Designing a minibinder against a DUF317 domain

Our target is a DUF317 domain-containing protein from Rhodothermales. Its sequence: MPAAPADLSLDYRWSAGSMPPPHHYAVRIRLDADGAEVALRPGYAGADTPTWTVPLTPTAFDRETLVTALREAGLFEADWTPRRPRHIGGSGWTLRVTAEGRSVSVPRDAVAEAGDPAAVETAVRALVPDAVWADLRARRQAFIAAPG

The site is mostly loops, with some strand residues alongside. One side offers a proline-rich stretch and a tyrosine, the other an arginine-rich loop that runs into an isoleucine and a pair of glycines.

We start from a 72-residue, three-helix binder: GLSKKEKEQILEVFKIIARENAGEDLTEKEADAIIKFFEENKPPGQPITDDYVYWMANKVDKYLEEHPEEYN

Modelled complex:
Amino acid sequence: MPAAPADLSLDYRWSAGSMPPPHHYAVRIRLDADGAEVALRPGYAGADTPTWTVPLTPTAFDRETLVTALREAGLFEADWTPRRPRHIGGSGWTLRVTAEGRSVSVPRDAVAEAGDPAAVETAVRALVPDAVWADLRARRQAFIAAPG
Amino acid sequence: GLSKKEKEQILEVFKIIARENAGEDLTEKEADAIIKFFEENKPPGQPITDDYVYWMANKVDKYLEEHPEEYN
């Protein structure tokens, strides 16, 4: 596999559907040349809602694998357009990727004939090891169960 | 029909939801369609509470898909 572009960067944002607090949550995955992280917020954005951030250490091979999977999913060639009418209450995600001096944005609920949104999302979420997902899930469950 | 206070409560919850989902504000047509949805679909005796409105928002998505002329 060719080396990942030096300017590779990624910002993935996902939110759960419109559940009332404390059941709603959101996830962000970020990657750049210096590192990567995943964050979970167990609620709607606000001063009283914590965010739990876990640093990630993707290898050069992990970065190469990510770019290959994104190319195979059509990320860089597809014409990503938002669904109309938009969904307000449903879960969804957005993605921005920069590579080789080009930036691609995938809007929430995007459609594309030459792209595969599910494959794009799967590739991005694979940056997060299963153990990290399990830890965040457990922490969220404890947060839901906490008094008050 | 829904009272002014009930309409305000519904729309305040939907503004929170919409802000979470890519930061776009509700359009005036979306707000009107949301209120129409609750006027048509709230069961008799069901109070307008924040929890009720949050849970119903997925059903609003389906309503908008089925009535595109009402929010275009």
């Amino acid at each position: 596999m060719p080396a990942a572009p030096a300017d590779l960067s990624l910002d993935y944002r996902w939110s759960a559907g419109s559940m009332p607090p404390p059941h709603h949550y959101a996830v962000r995955i970020r990657l750049d040349a210096d590192g990567a992280e995943v964050a979970l917020r167990p609620g709607y954005a606000g001063a009283d809602t914590p965010t739990w951030t876990v640093p990630l250490t993707p290898t050069a091979f992990d970065r190469e694998t990510l770019v290959t999977a994104l190319r195979e999913a059509g990320l860089f060639e597809a014409d990503w357009t938002p669904r109309r009418p938009r969904h307000i209450g449903g879960s969804g995600w957005t993605l921005r990727v920069t590579a080789e001096g080009r930036s691609v944005s995938v809007p929430r609920d995007a459609v594309a004939e030459a792209g595969d949104p599910a494959a794009v999302e799967t590739a991005v979420r694979a940056l997060v090891p299963d153990a990290v997902w399990a830890d965040l899930r457990a922490r969220r469950q404890a947060f839901i169960a906490a008094p008050g | 029909g829904l009272s002014k206070k009930e309409k305000e409560q519904i729309l305040e919850v939907f503004k929170i939801i919409a802000r979470e989902n890519a930061g776009e504000d509700l359009t005036e047509k979306e707000a009107d369609a949301i209120i129409k949805f609750f006027e048509e679909n709230k069961p008799p005796g069901q109070p307008i509470t924040d929890d009720y409105v949050y849970w119903m928002a997925n059903k609003v998505d389906k309503y908008l898909e089925e009535h595109p002329e009402e929010y275009n």

Every structure and binding outcome here is a computed prediction, with no experiment behind it. Each round makes substitutions in the template, the best binder up to that point, and is judged against it.

1. We begin with N21->Q/E30->F. In helix 1, N21 hydrogen-bonds to target S15, R108 and the I88 backbone; in helix 2, E30 forms a salt bridge with target R86. This is probably a worse binder, so we keep the template. Q21 adds backbone hydrogen bonds and F30 leans on target I88, but the salt bridge goes, as does the bond from binder D25's backbone to R86. Losing hold of that arginine may outweigh the gains.

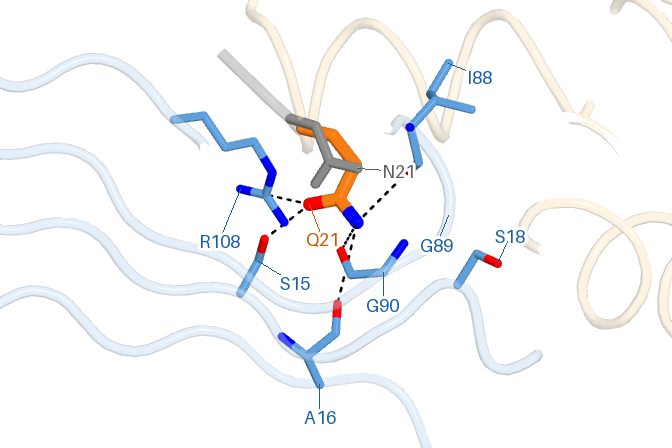
N21->Q near target S15, I88 and R108, with the old side chain gray, the new one orange and target residues blue. Only one of the repeated predictions is pictured each time, with dashes for its possible hydrogen bonds; the description keeps to bonds found in a majority of the models.

2. Next is A22->F, at a helix 1 alanine with no lasting target contact. The interface is predicted to become stronger, and this is our new template. The ring lies against target R86, H87 and R108. Arginine and histidine offer flat faces, which a phenyl ring can probably cover where a methyl cannot reach.

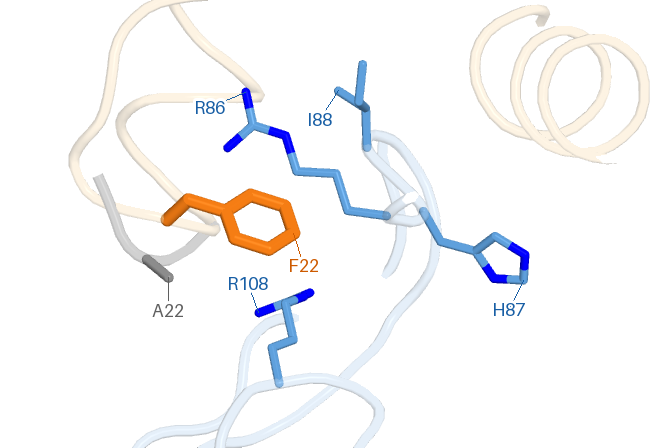
A22->F with target R86, H87 and R108.

3. Now L26->F, at a loop leucine that only grazes target R86 and I88. Predicted binding is on par with the template, which stays. Phenylalanine also just brushes them, so the extra bulk apparently finds little to cover.

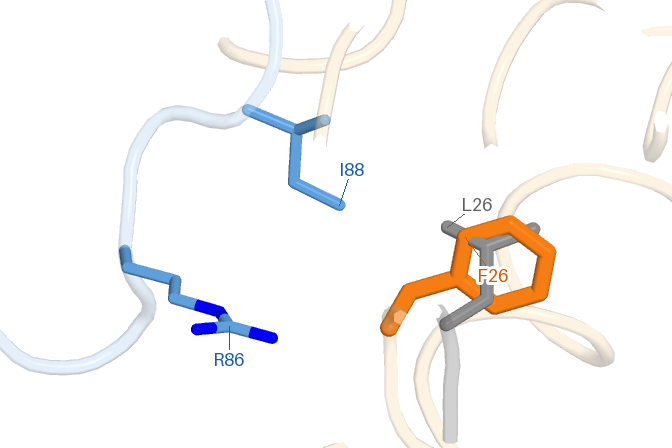
L26->F with target R86 and I88.

4. We try E20->D in helix 1. The glutamate pairs with target R41, hydrogen-bonds to H24 and rests against H24 and Y44. Binding drops, according to the model, and we keep glutamate. Aspartate retains the salt bridge and hydrogen bond, even adding a bond to the target A45 backbone, but no longer nestles against H24. Length seems to matter as well as charge.

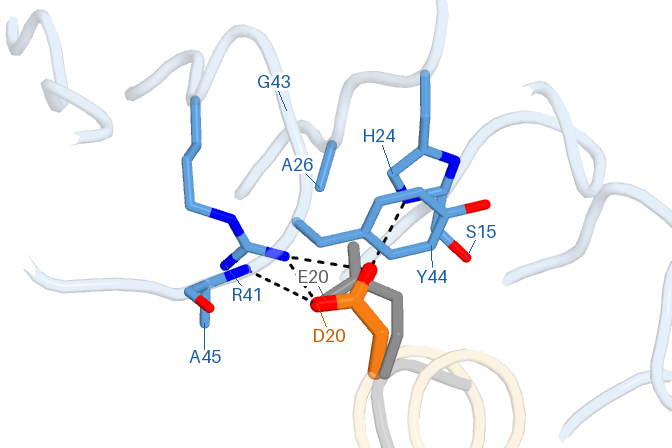
E20->D with target H24, R41, Y44 and A45.

5. In helix 3 we make Y54->F/D61->E. Y54 covers target M19, P20, P21 and Y44, while D61 touches H87 and I88 and hydrogen-bonds to the backbone of I88 through G90. The model expects diminished binding, so neither is kept. F54 preserves the ring's contacts, whereas E61 trades the backbone bonds for one to target H87. The longer acid may overshoot the glycine loop, though we cannot separate the two effects.

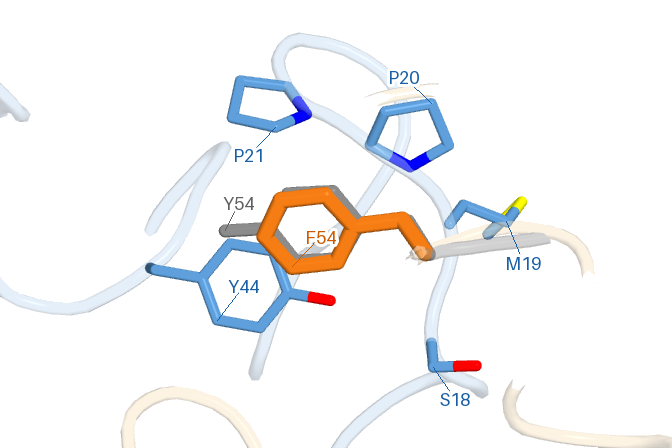
Y54->F with target S18, M19, P20, P21 and Y44.

6. Consider E30->M/W55->F. E30 pairs with target R86 and now also touches I88; W55, in helix 3, lies over target M19 and P20. The predicted association is greatly weakened, and the template stands. M30 keeps only I88 and F55 only P20, while binder D25 loses its bond to R86 and D61 its bond to G90. Loosening both sides of the site may explain the large drop.

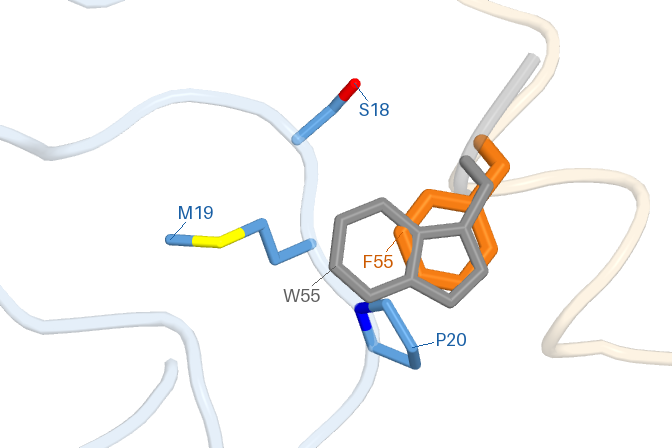
W55->F with target S18, M19 and P20.

7. Now W55->R/E65->D/Y71->F. W55 covers target M19 and P20, E65 in helix 3 pairs with R83 and hydrogen-bonds to H87, and Y71 in the tail touches P85. The change is probably neutral and is not carried forward. D65 preserves the glutamate's interactions, R55 keeps only P20, and F71 has no persistent contact. The lost contacts may be minor, or offset by the aspartate.

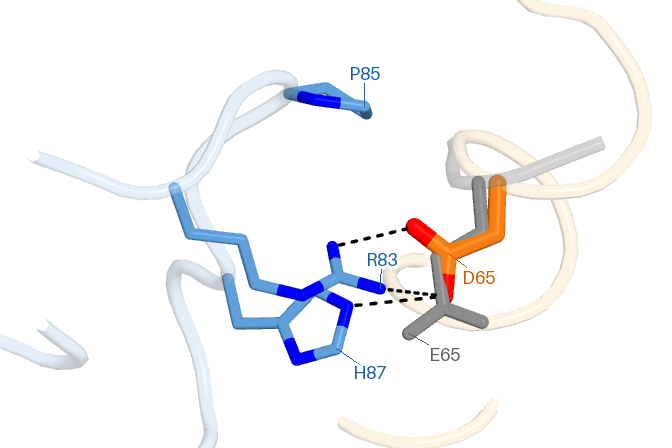
E65->D with target R83, P85 and H87.

8. Next, E30->D/Y54->F alters the acid facing target R86 and I88 and the ring over M19, P20, P21 and Y44. The interface is predicted to weaken, so we keep the template. D30 still pairs with R86 but leaves I88, and F54 retains its contacts. Binder D25 loses its bond to R86, as with every replacement of E30, suggesting that glutamate helps position this arginine. The missing tyrosine hydroxyl could also contribute.

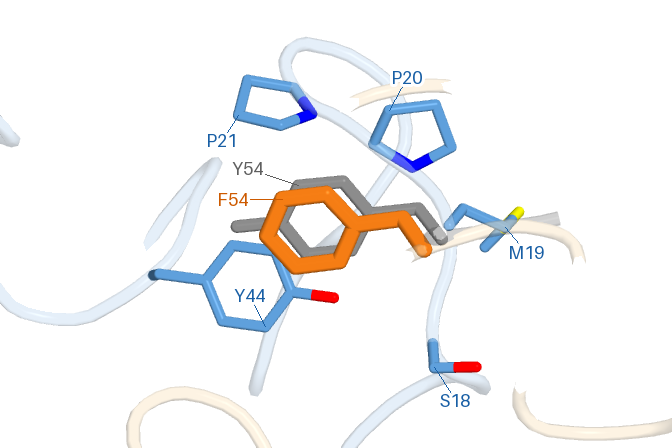
Y54->F with target S18, M19, P20, P21 and Y44.

9. We turn to F22->L/E24->N. F22 covers target R86, H87 and R108, and E24, in the following loop, forms a salt bridge with R86. Predicted binding is about level, and the template remains. L22 touches R86 and I88, while N24 hydrogen-bonds to R86. Another sizeable hydrophobe and a neutral polar partner seem adequate, at least together.

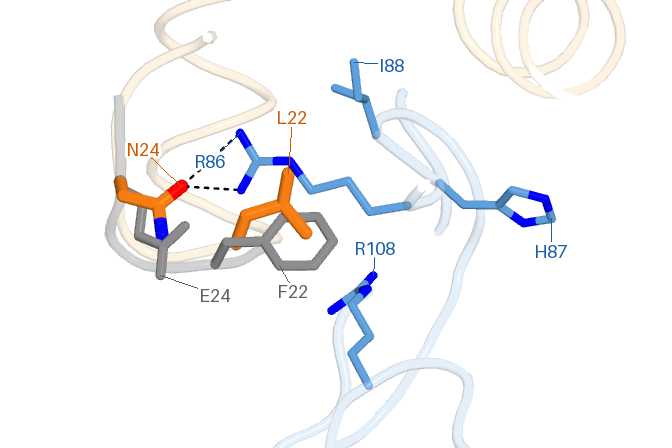
F22->L/E24->N with target R86, H87, I88 and R108.

10. Here is I17->L/W55->R/E65->D. In helix 1, I17 touches target S18 and I88; W55 covers M19 and P20, and E65 engages R83 and H87. Binding rises in the model, and all three enter the template. L17 additionally reaches target Y44, while R55 and D65 behave as in round 7. That neutral round hints that leucine's reach helps, but it also changed binder Y71, so the credit is uncertain.

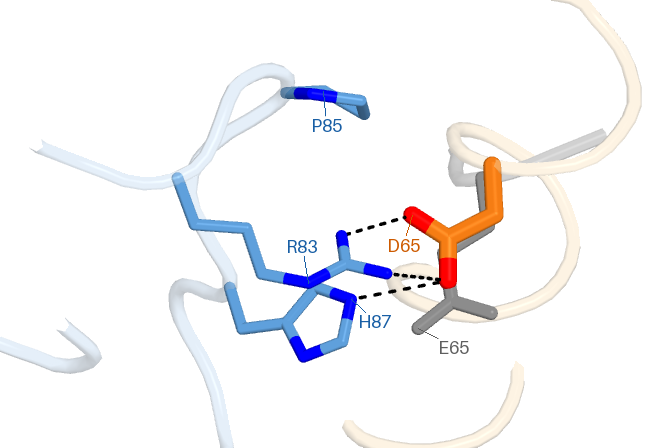
E65->D with target R83, P85 and H87.

11. In helix 1 we make A18->Q/N21->E. A18 sits just within reach of target R86 and I88, and N21 hydrogen-bonds to S15, R108 and the I88 backbone. Expected binding is sharply diminished, and we discard both. The model cannot place this binder reliably, so we have no contacts to interpret. Glutamine might crowd the loop, or glutamate might fail because it cannot donate hydrogen bonds as an amide does.

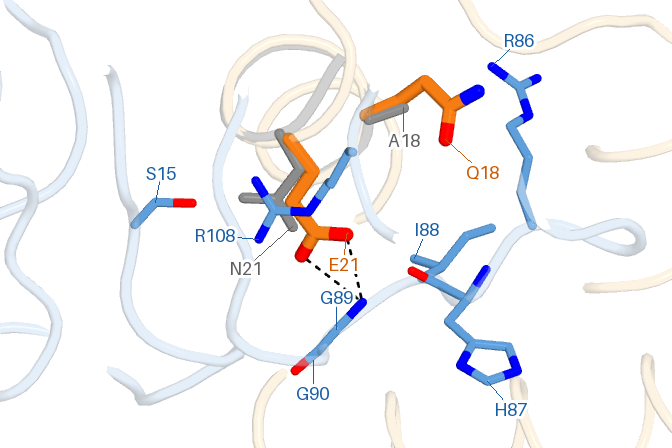
A18->Q/N21->E with target S15, R86, I88 and R108.

12. F22->A removes the ring lying against target R86, H87 and R108. The predicted association weakens, so phenylalanine stays. Alanine makes no lasting contact, binder N21 loses its hydrogen bond to R108, and L17 and E30 slip off target I88. Bulk here probably steadies neighboring interactions too.

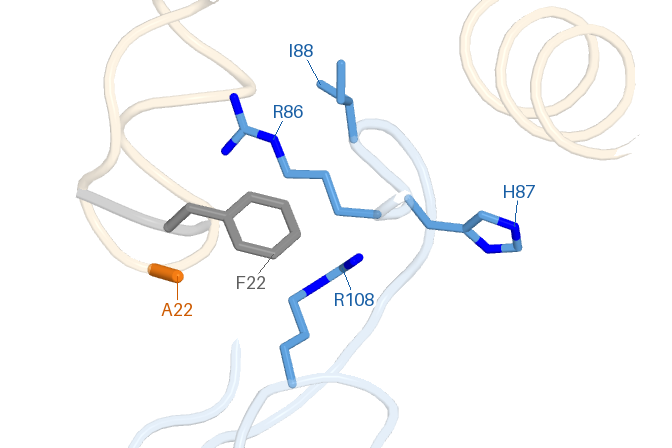
F22->A with target R86, H87, I88 and R108.

13. Now L17->F/D51->Y/D65->K. L17 touches target S18, Y44 and I88, D51 in helix 3 rests against P20, and D65 engages R83 and H87. This is probably a much worse binder, and none is kept. The new rings retain the old partners, but K65 puts a positive charge beside R83, and binder Y54 loses S18 and M19. Repulsion is a plausible cause, though the bulkier rings may also shift the binder.

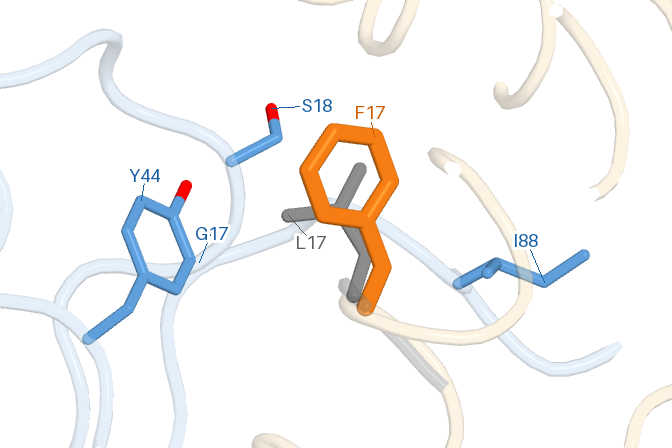
L17->F with target S18, Y44 and I88.

14. We try N58->L, at a helix 3 asparagine that by now only skims target S18, G89 and G90. The predicted interface is neither stronger nor weaker, so asparagine stays. Leucine settles against G89, but a glycine presumably offers little greasy surface to bury.

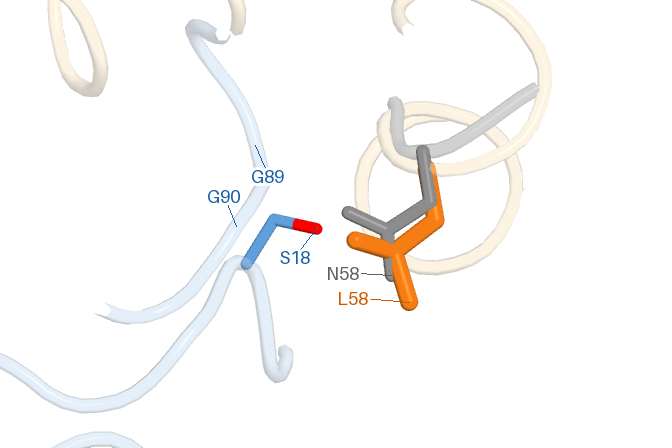
N58->L with target S18, G89 and G90.

15. Next is D25->W/D65->L. Loop residue D25 bonds to target R86 through its backbone, and D65 engages R83 and H87. Binding is likely looser than the template's, and both are dropped. W25 keeps the backbone bond, but L65 touches only target P85, and binder Y54 again loses S18 and M19. Together with round 13, this suggests that position 65 benefits from an acid.

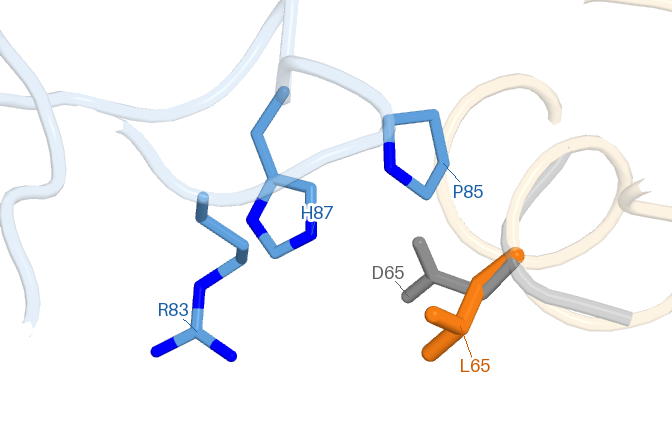
D65->L with target R83, P85 and H87.

16. We make L64->A/Y71->F, changing helix 3 and tail residues that both touch target P85. Binding rises in the model, and we adopt both. Each still touches P85, now joined by binder P68 and N72, although L17 and D61 lose contact with target I88. Smaller side chains may let the tail close around the proline, but neither substitution is tested alone.

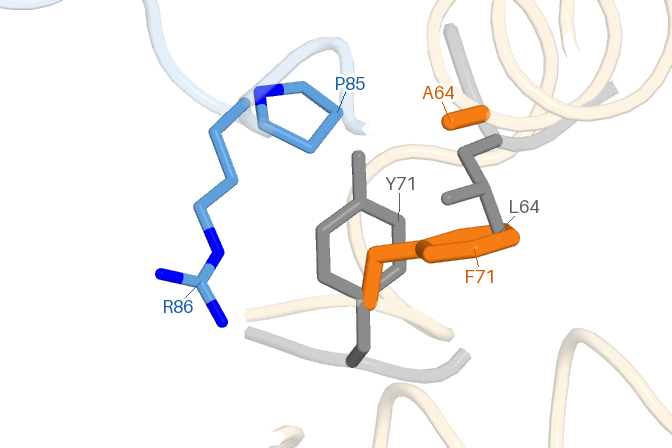
L64->A/Y71->F with target P85 and R86.

The best design carries I17->L/A22->F/W55->R/L64->A/E65->D/Y71->F. It has a confidently modelled interface and is predicted to bind far better than the start. Its sequence: GLSKKEKEQILEVFKILARENFGEDLTEKEADAIIKFFEENKPPGQPITDDYVYRMANKVDKYADEHPEEFN

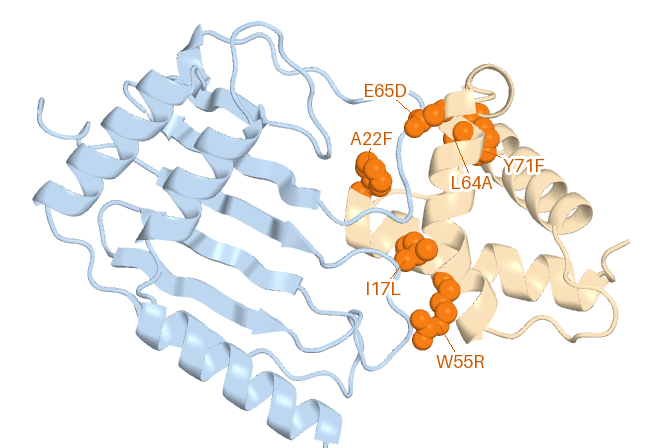
The final complex, with the target pale blue, the binder pale orange and side chains that differ from the start as orange spheres.

So what does this target want? The predictions favor acids facing its arginines: binder E20 for R41, E30 for R86, and aspartate or glutamate at 65 for R83 and H87. They favor N21 and the short D61 for hydrogen bonds to the target's I88 to G90 backbone.

Among nonpolar contacts, the clearest case is a large hydrophobe at binder position 22, against target R86, H87 and R108. With less certainty, the predictions favor L17 beside target Y44, Y54 over the M19 to P21 stretch, and A64 with F71 around P85. Extra hydrophobic surface at binder positions 26 and 58 brings no predicted benefit.

They argue against shortening binder E20 or stripping position 22 back to alanine. On the evidence of combined substitutions, they also discourage replacing N21 or E30, lengthening D61, and putting lysine or leucine at position 65.